The target is PTS lactose/cellobiose transporter subunit IIA, from Enterobacterales.

Target sequence: MDKAESIIMELLVNAGTARSLLLAALQRAREGNRHEAEHALAEAQRYIQCAHAMQTELIARDEGSGQFPVNLITVHAQDHLMNAMMLQDLAAHLLELYTRQPVMPPHSSPTSS

Starting minibinder sequence: MKNYTPPKRKAYDFLLNFLREYVGDDFPEEEKEEIAEKSVELFARKALPAILEAGERGLLSPEEVEELAREYQ

The predicted pose of the binder on its target:
């Protein structure tokens, strides 16, 4: 009966979960915890993939009925998915920047001198 | 300077505001702007194939495909 609404709600939950994991990944990256940051990023990617599959299924179930309220809700859910995907790319980029920043402990001795 | 179409501008503003809130002073403002620009352009480059696929699947009309593709060039 309310399968489309159920899929939309699961899509939004999965996109929101991915966003939370991307924030956690960024926090881990800022702390220098690369392994934990990469793990959270991979977890977020799985939730994004699930949300994308639900979006695809939602569109297939619409059968082209042209229901305006459903189509509006689908566009809104797609915005949340697109935002999560943009944040995933941003978070991956920031992770690389944080892990490439030299944690340059002062050379404990001037070995080159 | 940034001659973004409305959807690219919306994405840029979203990413830059996110950087300001969650990265803060880790990077100077100019670098945050550069990071946001790079991320928008990467996303826009990915968006074109997705727009074309949506058109092939009937999710977008041919007119919508042309308009969106132009907006993400």
């Amino acid at each position: 009966m309310d399968k489309a609404e159920s899929i939309i709600m699961e899509l939004l939950v999965n996109a929101g979960t991915a966003r939370s994991l991307l924030l956690a990944a960024l926090q881990r990256a800022r702390e220098g915890n690369r392994h934990e940051a990469e793990h959270a990023l991979a977890e977020a990617q799985r939730y994004i993939q699930c949300a994308h599959a639900m979006q695809t299924e939602l569109i297939a179930r619409d059968e082209g009925s042209g229901q305006f309220p459903v189509n509006l809700i689908t566009v809104h859910a797609q915005d949340h998915l697109m935002n999560a995907m943009m944040l995933q790319d941003l978070a991956a980029h920031l992770l690389e920047l944080y892990t490439r920043q030299p944690v340059m402990p002062p050379h404990s001795s001037p070995t080159s001198s | 300077m940034k001659n973004y179409t409305p959807p690219k501008r919306k994405a840029y503003d979203f990413l830059l505001n996110f950087l300001r809130e969650y990265v803060g002073d880790d990077f100077p403002e100019e670098e945050k702007e550069e990071i946001a620009e790079k991320s928008v352009e990467l996303f826009a480059r990915k968006a074109l194939p997705a727009i074309l696929e949506a058109g092939e699947r009937g999710l977008l009309s041919p007119e919508e495909v042309e308009e969106l593709a132009r907006e993400y060039q």

All structures and changes in binding described here are computed predictions, not measurements.

## Trial 1: D26->Q

Does the binder with D26->Q retain less affinity than the starting design, our first reference? Yes, it is predicted to retain far less. In the binder's loop, D26 forms a salt bridge with target R30 and both touches and hydrogen-bonds to target Y98. The variant has no reliable pose, perhaps because glutamine lacks the charge that attracts arginine.

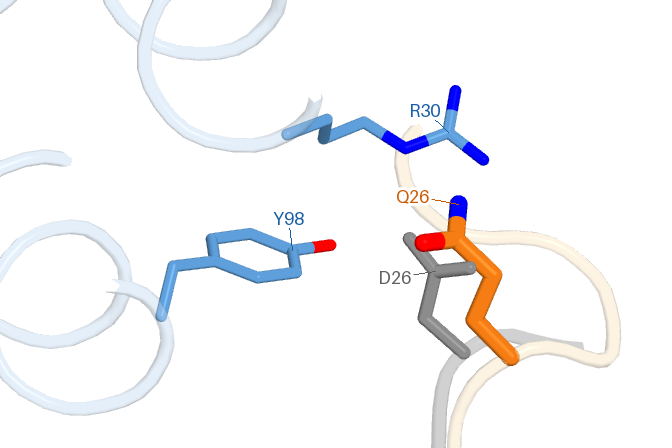
D26->Q laid onto the reference pose beside target R30 and Y98, with the old side chain gray, the new one orange and target residues blue. Throughout, dashed lines are the polar contacts of just the one model drawn; the text follows the consensus of the predictions, so the two can differ.

## Trial 2: F18->L/R57->E

What happens to binding if we go with F18->L/R57->E? Predicted binding gets much weaker. F18, in binder helix 1, rests against target L23, L26, L87 and L90, while R57 in helix 2 only grazes target T56. The variant cannot be placed with confidence. Leucine may underfill that hydrophobic patch, though the charge reversal could also contribute.

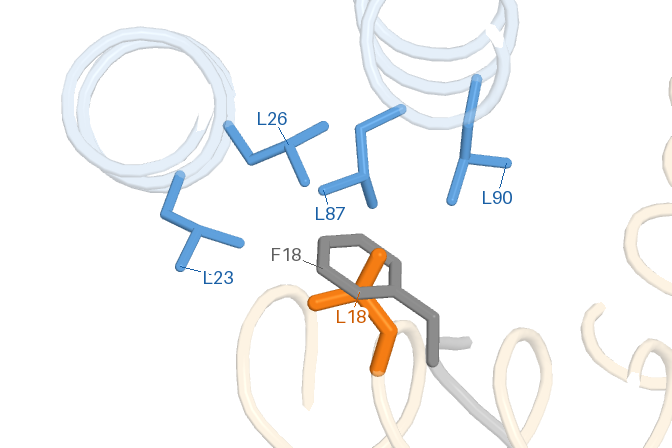
F18->L among target L23, L26, L87 and L90.

## Trial 3: Y22->H

Compare the Y22->H variant with the reference: which binds more tightly? The variant is predicted to, and it becomes the reference. Both rings lie against target L23 from helix 1, and binder V23 gains contact with target Y98. The smaller histidine may let its neighbor settle closer.

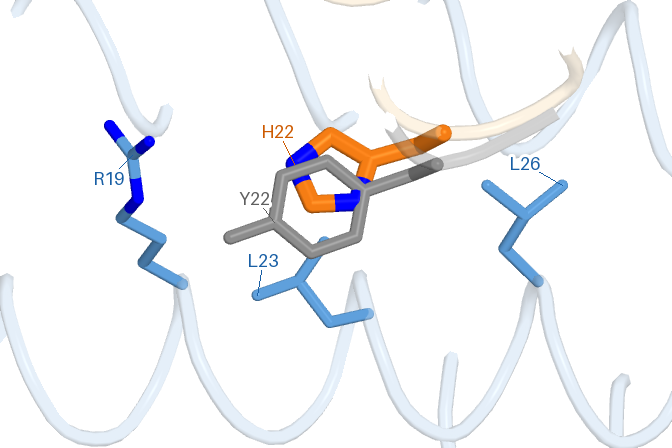
Y22->H near target R19, L23 and L26.

## Trial 4: F27->V

Does F27->V weaken or strengthen the binder's grip? It greatly weakens the modelled grip. From the loop, F27 covers target L94, L97 and Y98. With valine no convincing pose emerges, possibly because so short a side chain cannot span them.

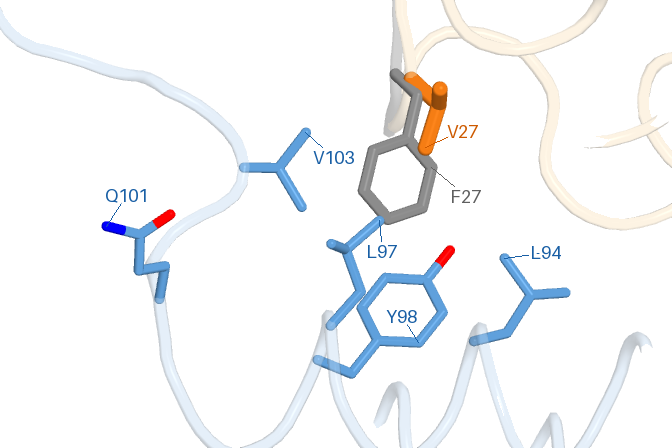
F27->V with target L94, L97, Y98, Q101 and V103.

## Trial 5: F14->W/K46->R

Would you keep F14->W/K46->R or drop it? Drop it; predicted binding suffers badly. In helix 1, tryptophan meets target N83, M86 and L87, as phenylalanine does. In helix 2, arginine keeps the salt bridge to target D89, loses the packing against it and adds a hydrogen bond to the backbone of target M85. These contacts neither explain the loss nor single out an edit.

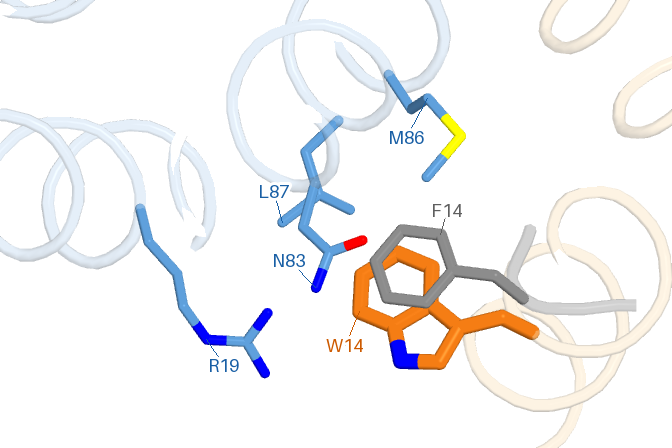
F14->W with target R19, N83, M86 and L87.

## Trial 6: F43->V

Does the F43->V variant retain less affinity than the reference? Yes, its computed affinity is far lower. F43 in helix 2 lies across target M82, M85 and M86, whereas valine reaches only M86. Flexible methionines fit well around an aromatic ring, and losing that fit is the likely cost.

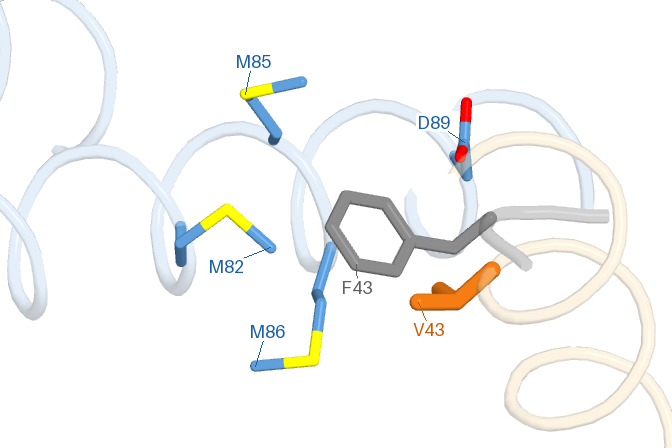
F43->V beside target M82, M85, M86 and D89.

## Trial 7: N17->T/S39->A

What does N17->T/S39->A do to binding? Binding is predicted to fall sharply. N17 in helix 1 has no lasting target contact, S39 in helix 2 touches target L90, and the variant's placement is uncertain. Threonine may destabilize the helix, or the serine hydroxyl may matter; this trial cannot separate them.

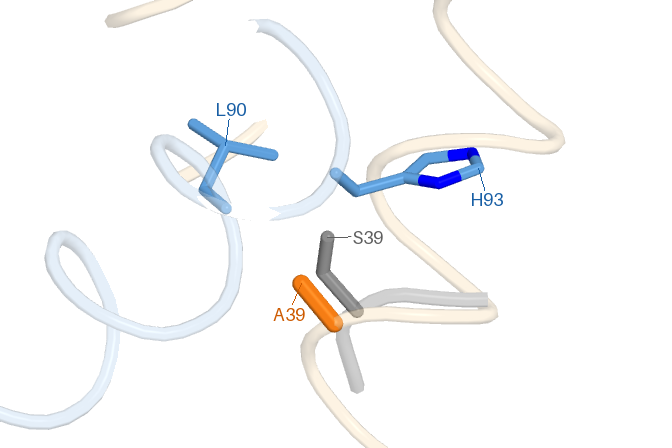
S39->A near target L90 and H93.

## Trial 8: F18->L/F27->I

Which binds more tightly, the F18->L/F27->I variant or the reference? The reference, by a wide predicted margin. Binder F18 covers target L23, L26, L87 and L90, and binder F27 covers target L94, L97 and Y98. No dependable pose remains without these rings, suggesting that size and shape matter as well as hydrophobicity.

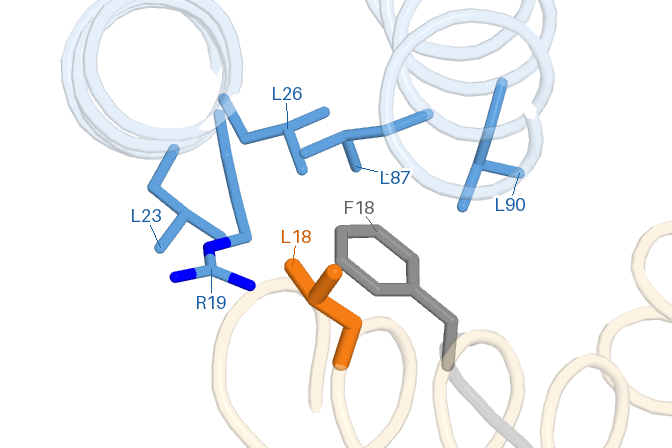
F18->L with target R19, L23, L26, L87 and L90.

## Trial 9: D26->P

Does D26->P loosen or tighten the binder's hold? It loosens the modelled hold severely, leaving no trustworthy pose. Proline can replace neither aspartate's salt bridge to target R30 nor its hydrogen bond to target Y98, and it may distort the loop. As with glutamine, the missing charge is a plausible cause.

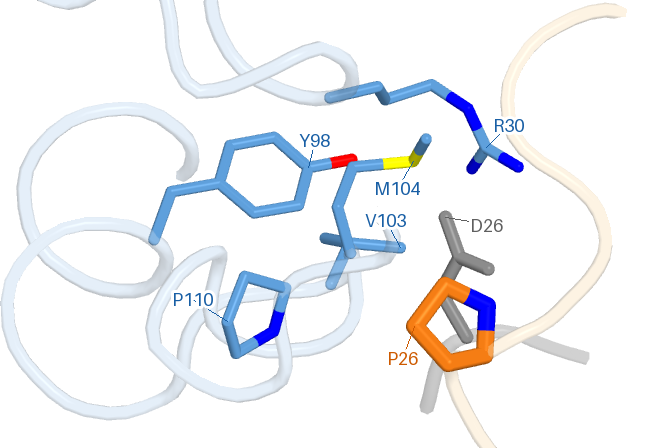
D26->P with target R30, Y98, V103, M104 and P110.

## Trial 10: V23->Y

Should we keep V23->Y or drop it? Drop it; computed binding is much worse. V23 in helix 1 nestles against target L26, L94 and Y98. Tyrosine may be too bulky for that space, though the variant has no clear bound arrangement to confirm this.

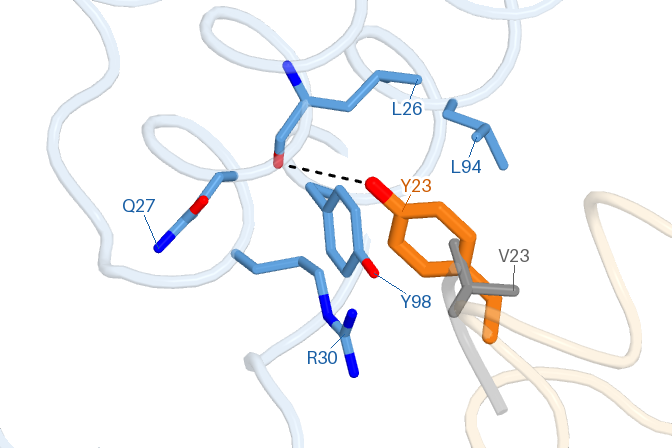
V23->Y among target L26, Q27, R30, L94 and Y98.

## Trial 11: F27->Y

Does F27->Y leave the binder with less affinity than the reference? Yes, far less is predicted, and the pose becomes doubtful. Tyrosine adds only a hydroxyl to the ring that lies on target L94, L97 and Y98. That largely nonpolar site may offer the group neither room nor a partner.

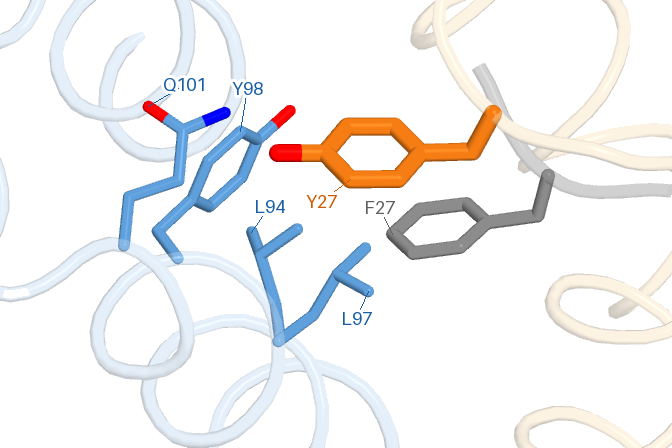
F27->Y beside target L94, L97, Y98 and Q101.

## Trial 12: K38->L

What happens if we choose K38->L? Modelled binding gets far weaker. K38 in helix 2 leans on target H93, and the variant cannot be reliably positioned. A flexible chain with a charged tip may suit this spot better than branched leucine, but that contact hardly explains so large a loss.

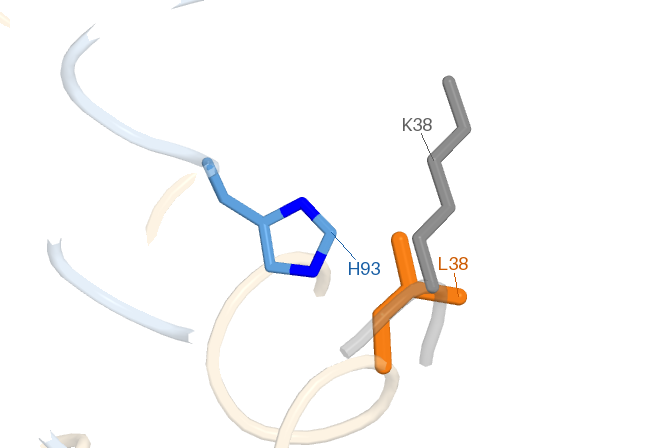
K38->L next to target H93.

## Trial 13: H22->Y/F43->M

Set H22->Y/F43->M beside the reference: which is the tighter binder? The reference is predicted to be much tighter. Binder position 22 still touches target L23, but returns to the tyrosine disfavored in trial 3. Methionine at 43 keeps target M86 while losing M82 and M85, just as valine does. Both edits probably contribute.

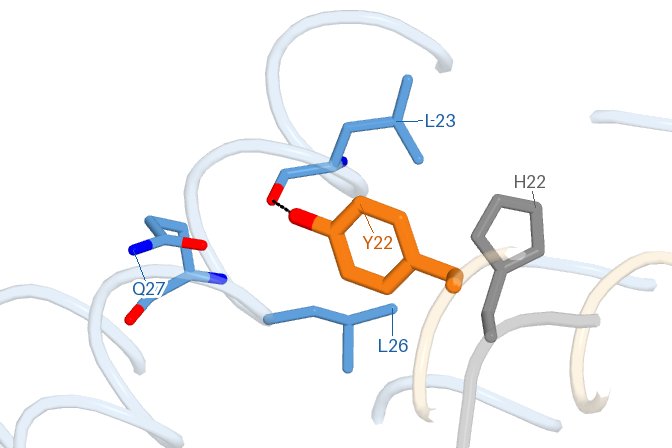
H22->Y near target L23, L26 and Q27.

## Trial 14: V23->L

Can you tell whether V23->L weakens or strengthens the grip? It weakens the predicted grip greatly. Valine fits against target L26, L94 and Y98, while leucine yields no credible pose. Together with the tyrosine result, this suggests little room for anything larger than valine.

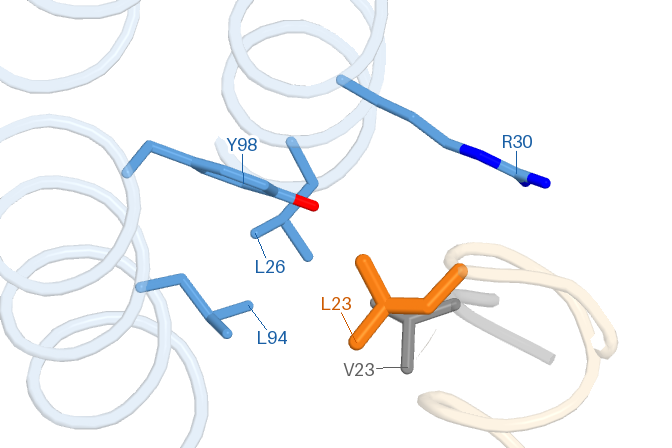
V23->L among target L26, R30, L94 and Y98.

## Trial 15: P49->E

Would you keep P49->E or drop it? Keep it; predicted binding improves, and this is the new reference. Neither residue makes steady contact with the target, and binder L59 loses its contact with target I59, so the contacts do not explain the gain. Removing proline may stabilize helix 2 by restoring a backbone hydrogen bond.

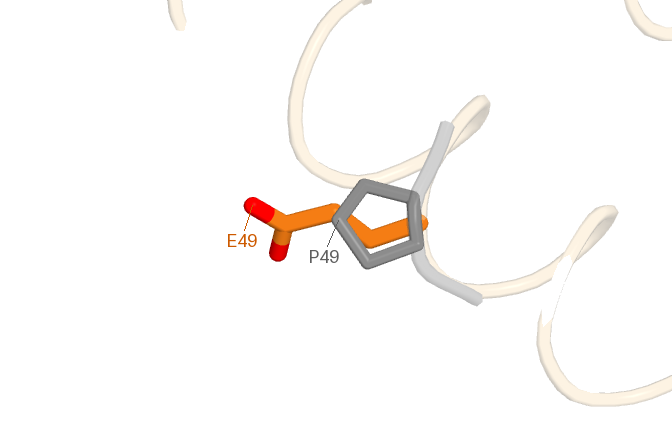
P49->E with the old binder laid onto the new pose and no target residue close enough to draw.

## Trial 16: E31->F/K46->M

Does the E31->F/K46->M variant retain less affinity than the reference? Yes, its expected affinity is far lower. In helix 2, E31 has no persistent target contact, while K46 forms a salt bridge with target D89. The variant's pose is unresolved. Methionine cannot make that bridge, but an exposed phenylalanine may also hurt.

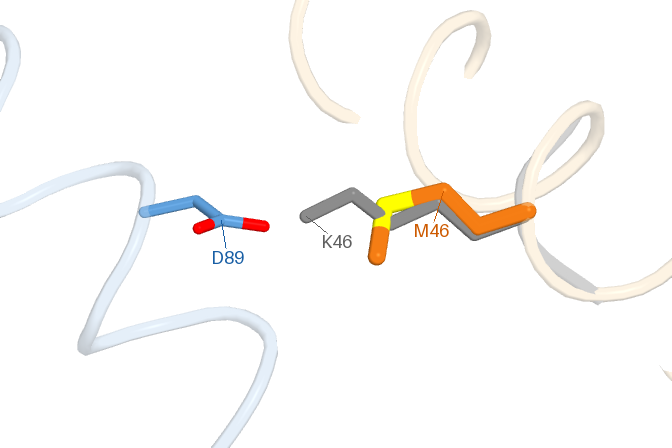
K46->M laid onto the reference pose beside target D89.

## Trial 17: S39->E/E64->Q

What happens to binding with S39->E/E64->Q? It is predicted to improve, so this variant becomes the reference. S39 in helix 2 only brushes target L90, whereas glutamate lies against target D89, L90 and H93 and hydrogen-bonds to H93. That reach may outweigh the nearby like charge of D89. Position 64 in helix 3 has no steady target contact either way, but neither edit is tested alone.

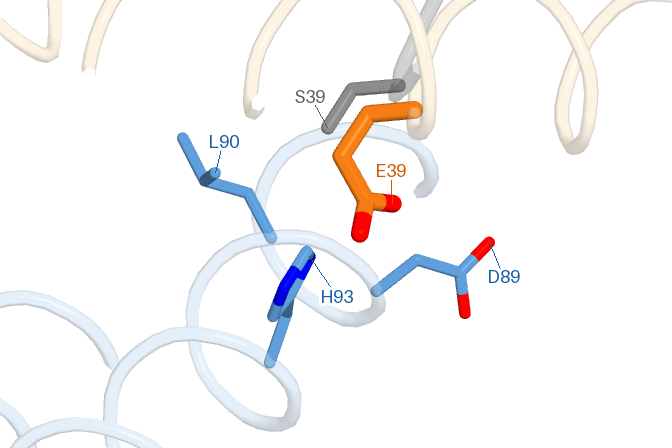
S39->E with target D89, L90 and H93.

## Trial 18: F27->N

Does F27->N strengthen or weaken the binder's hold? The computed hold is much weaker, with no well-defined pose. Small, polar asparagine is probably a poor substitute for a ring spread over target L94, L97 and Y98. Like valine and tyrosine, it points to a site closely matched to phenylalanine.

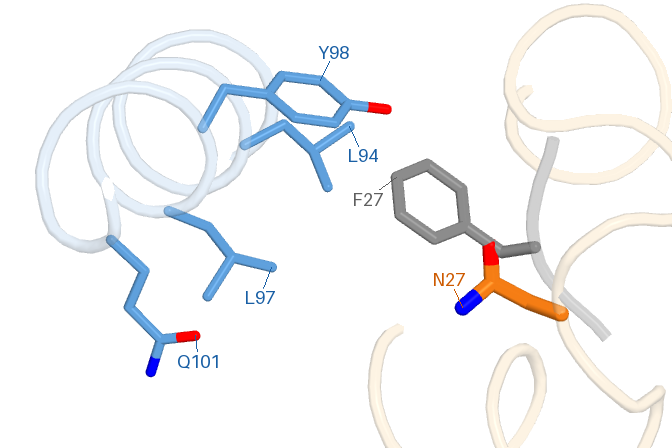
F27->N beside target L94, L97, Y98 and Q101.

## Trial 19: K10->R

Compare K10->R with the reference: which binds more tightly? Neither; they are predicted to be about equivalent, so the reference stays. K10 in helix 1 forms a salt bridge with target D79, while arginine makes no consistent contact. That bridge therefore seems to contribute little.

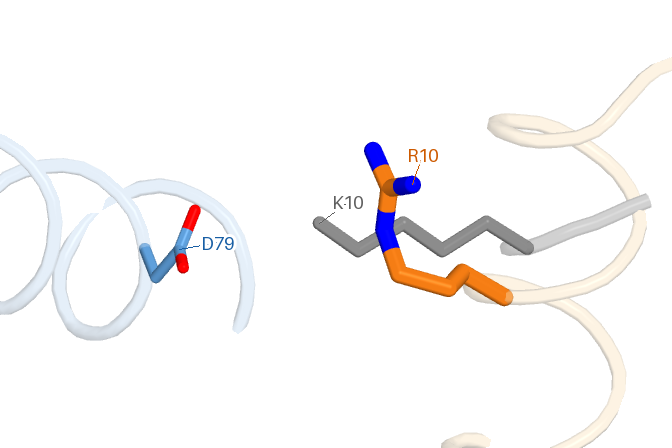
K10->R near target D79.

## What the target wants

The best design comes from trial 17. It carries Y22->H/S39->E/P49->E/E64->Q, has a confidently modelled interface and is predicted to bind far better than the start.

Final sequence: MKNYTPPKRKAYDFLLNFLREHVGDDFPEEEKEEIAEKEVELFARKALEAILEAGERGLLSPEQVEELAREYQ

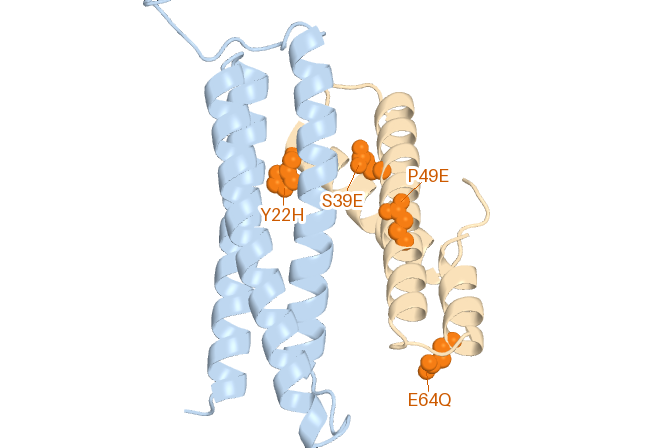
The final complex, with the target pale blue, the binder pale orange and side chains that differ from the start as orange spheres.

The predictions favor a binder that covers the target's helical leucines and methionines with phenylalanines. The clearest cases are binder F27, on target L94, L97 and Y98, and binder F43, on target M82 and M86. Binder F14 and F18 also look worth keeping, although they are changed only alongside other edits. At binder position 23, compact valine is preferred to leucine or tyrosine, and at 22, histidine is preferred to tyrosine.

Around this core, the predictions favor aspartate at binder position 26, facing target R30 and Y98, and lysine at 38, against target H93. Paired edits give more tentative support to binder K46 opposite target D89 and binder E39 reaching target H93. Away from the interface, glutamate is favored over proline at position 49 in helix 2.

The changes to avoid, on these predictions, are shrinking the core rings, adding polarity at binder position 27, enlarging 23, putting leucine at 38 and removing the negative charge at 26.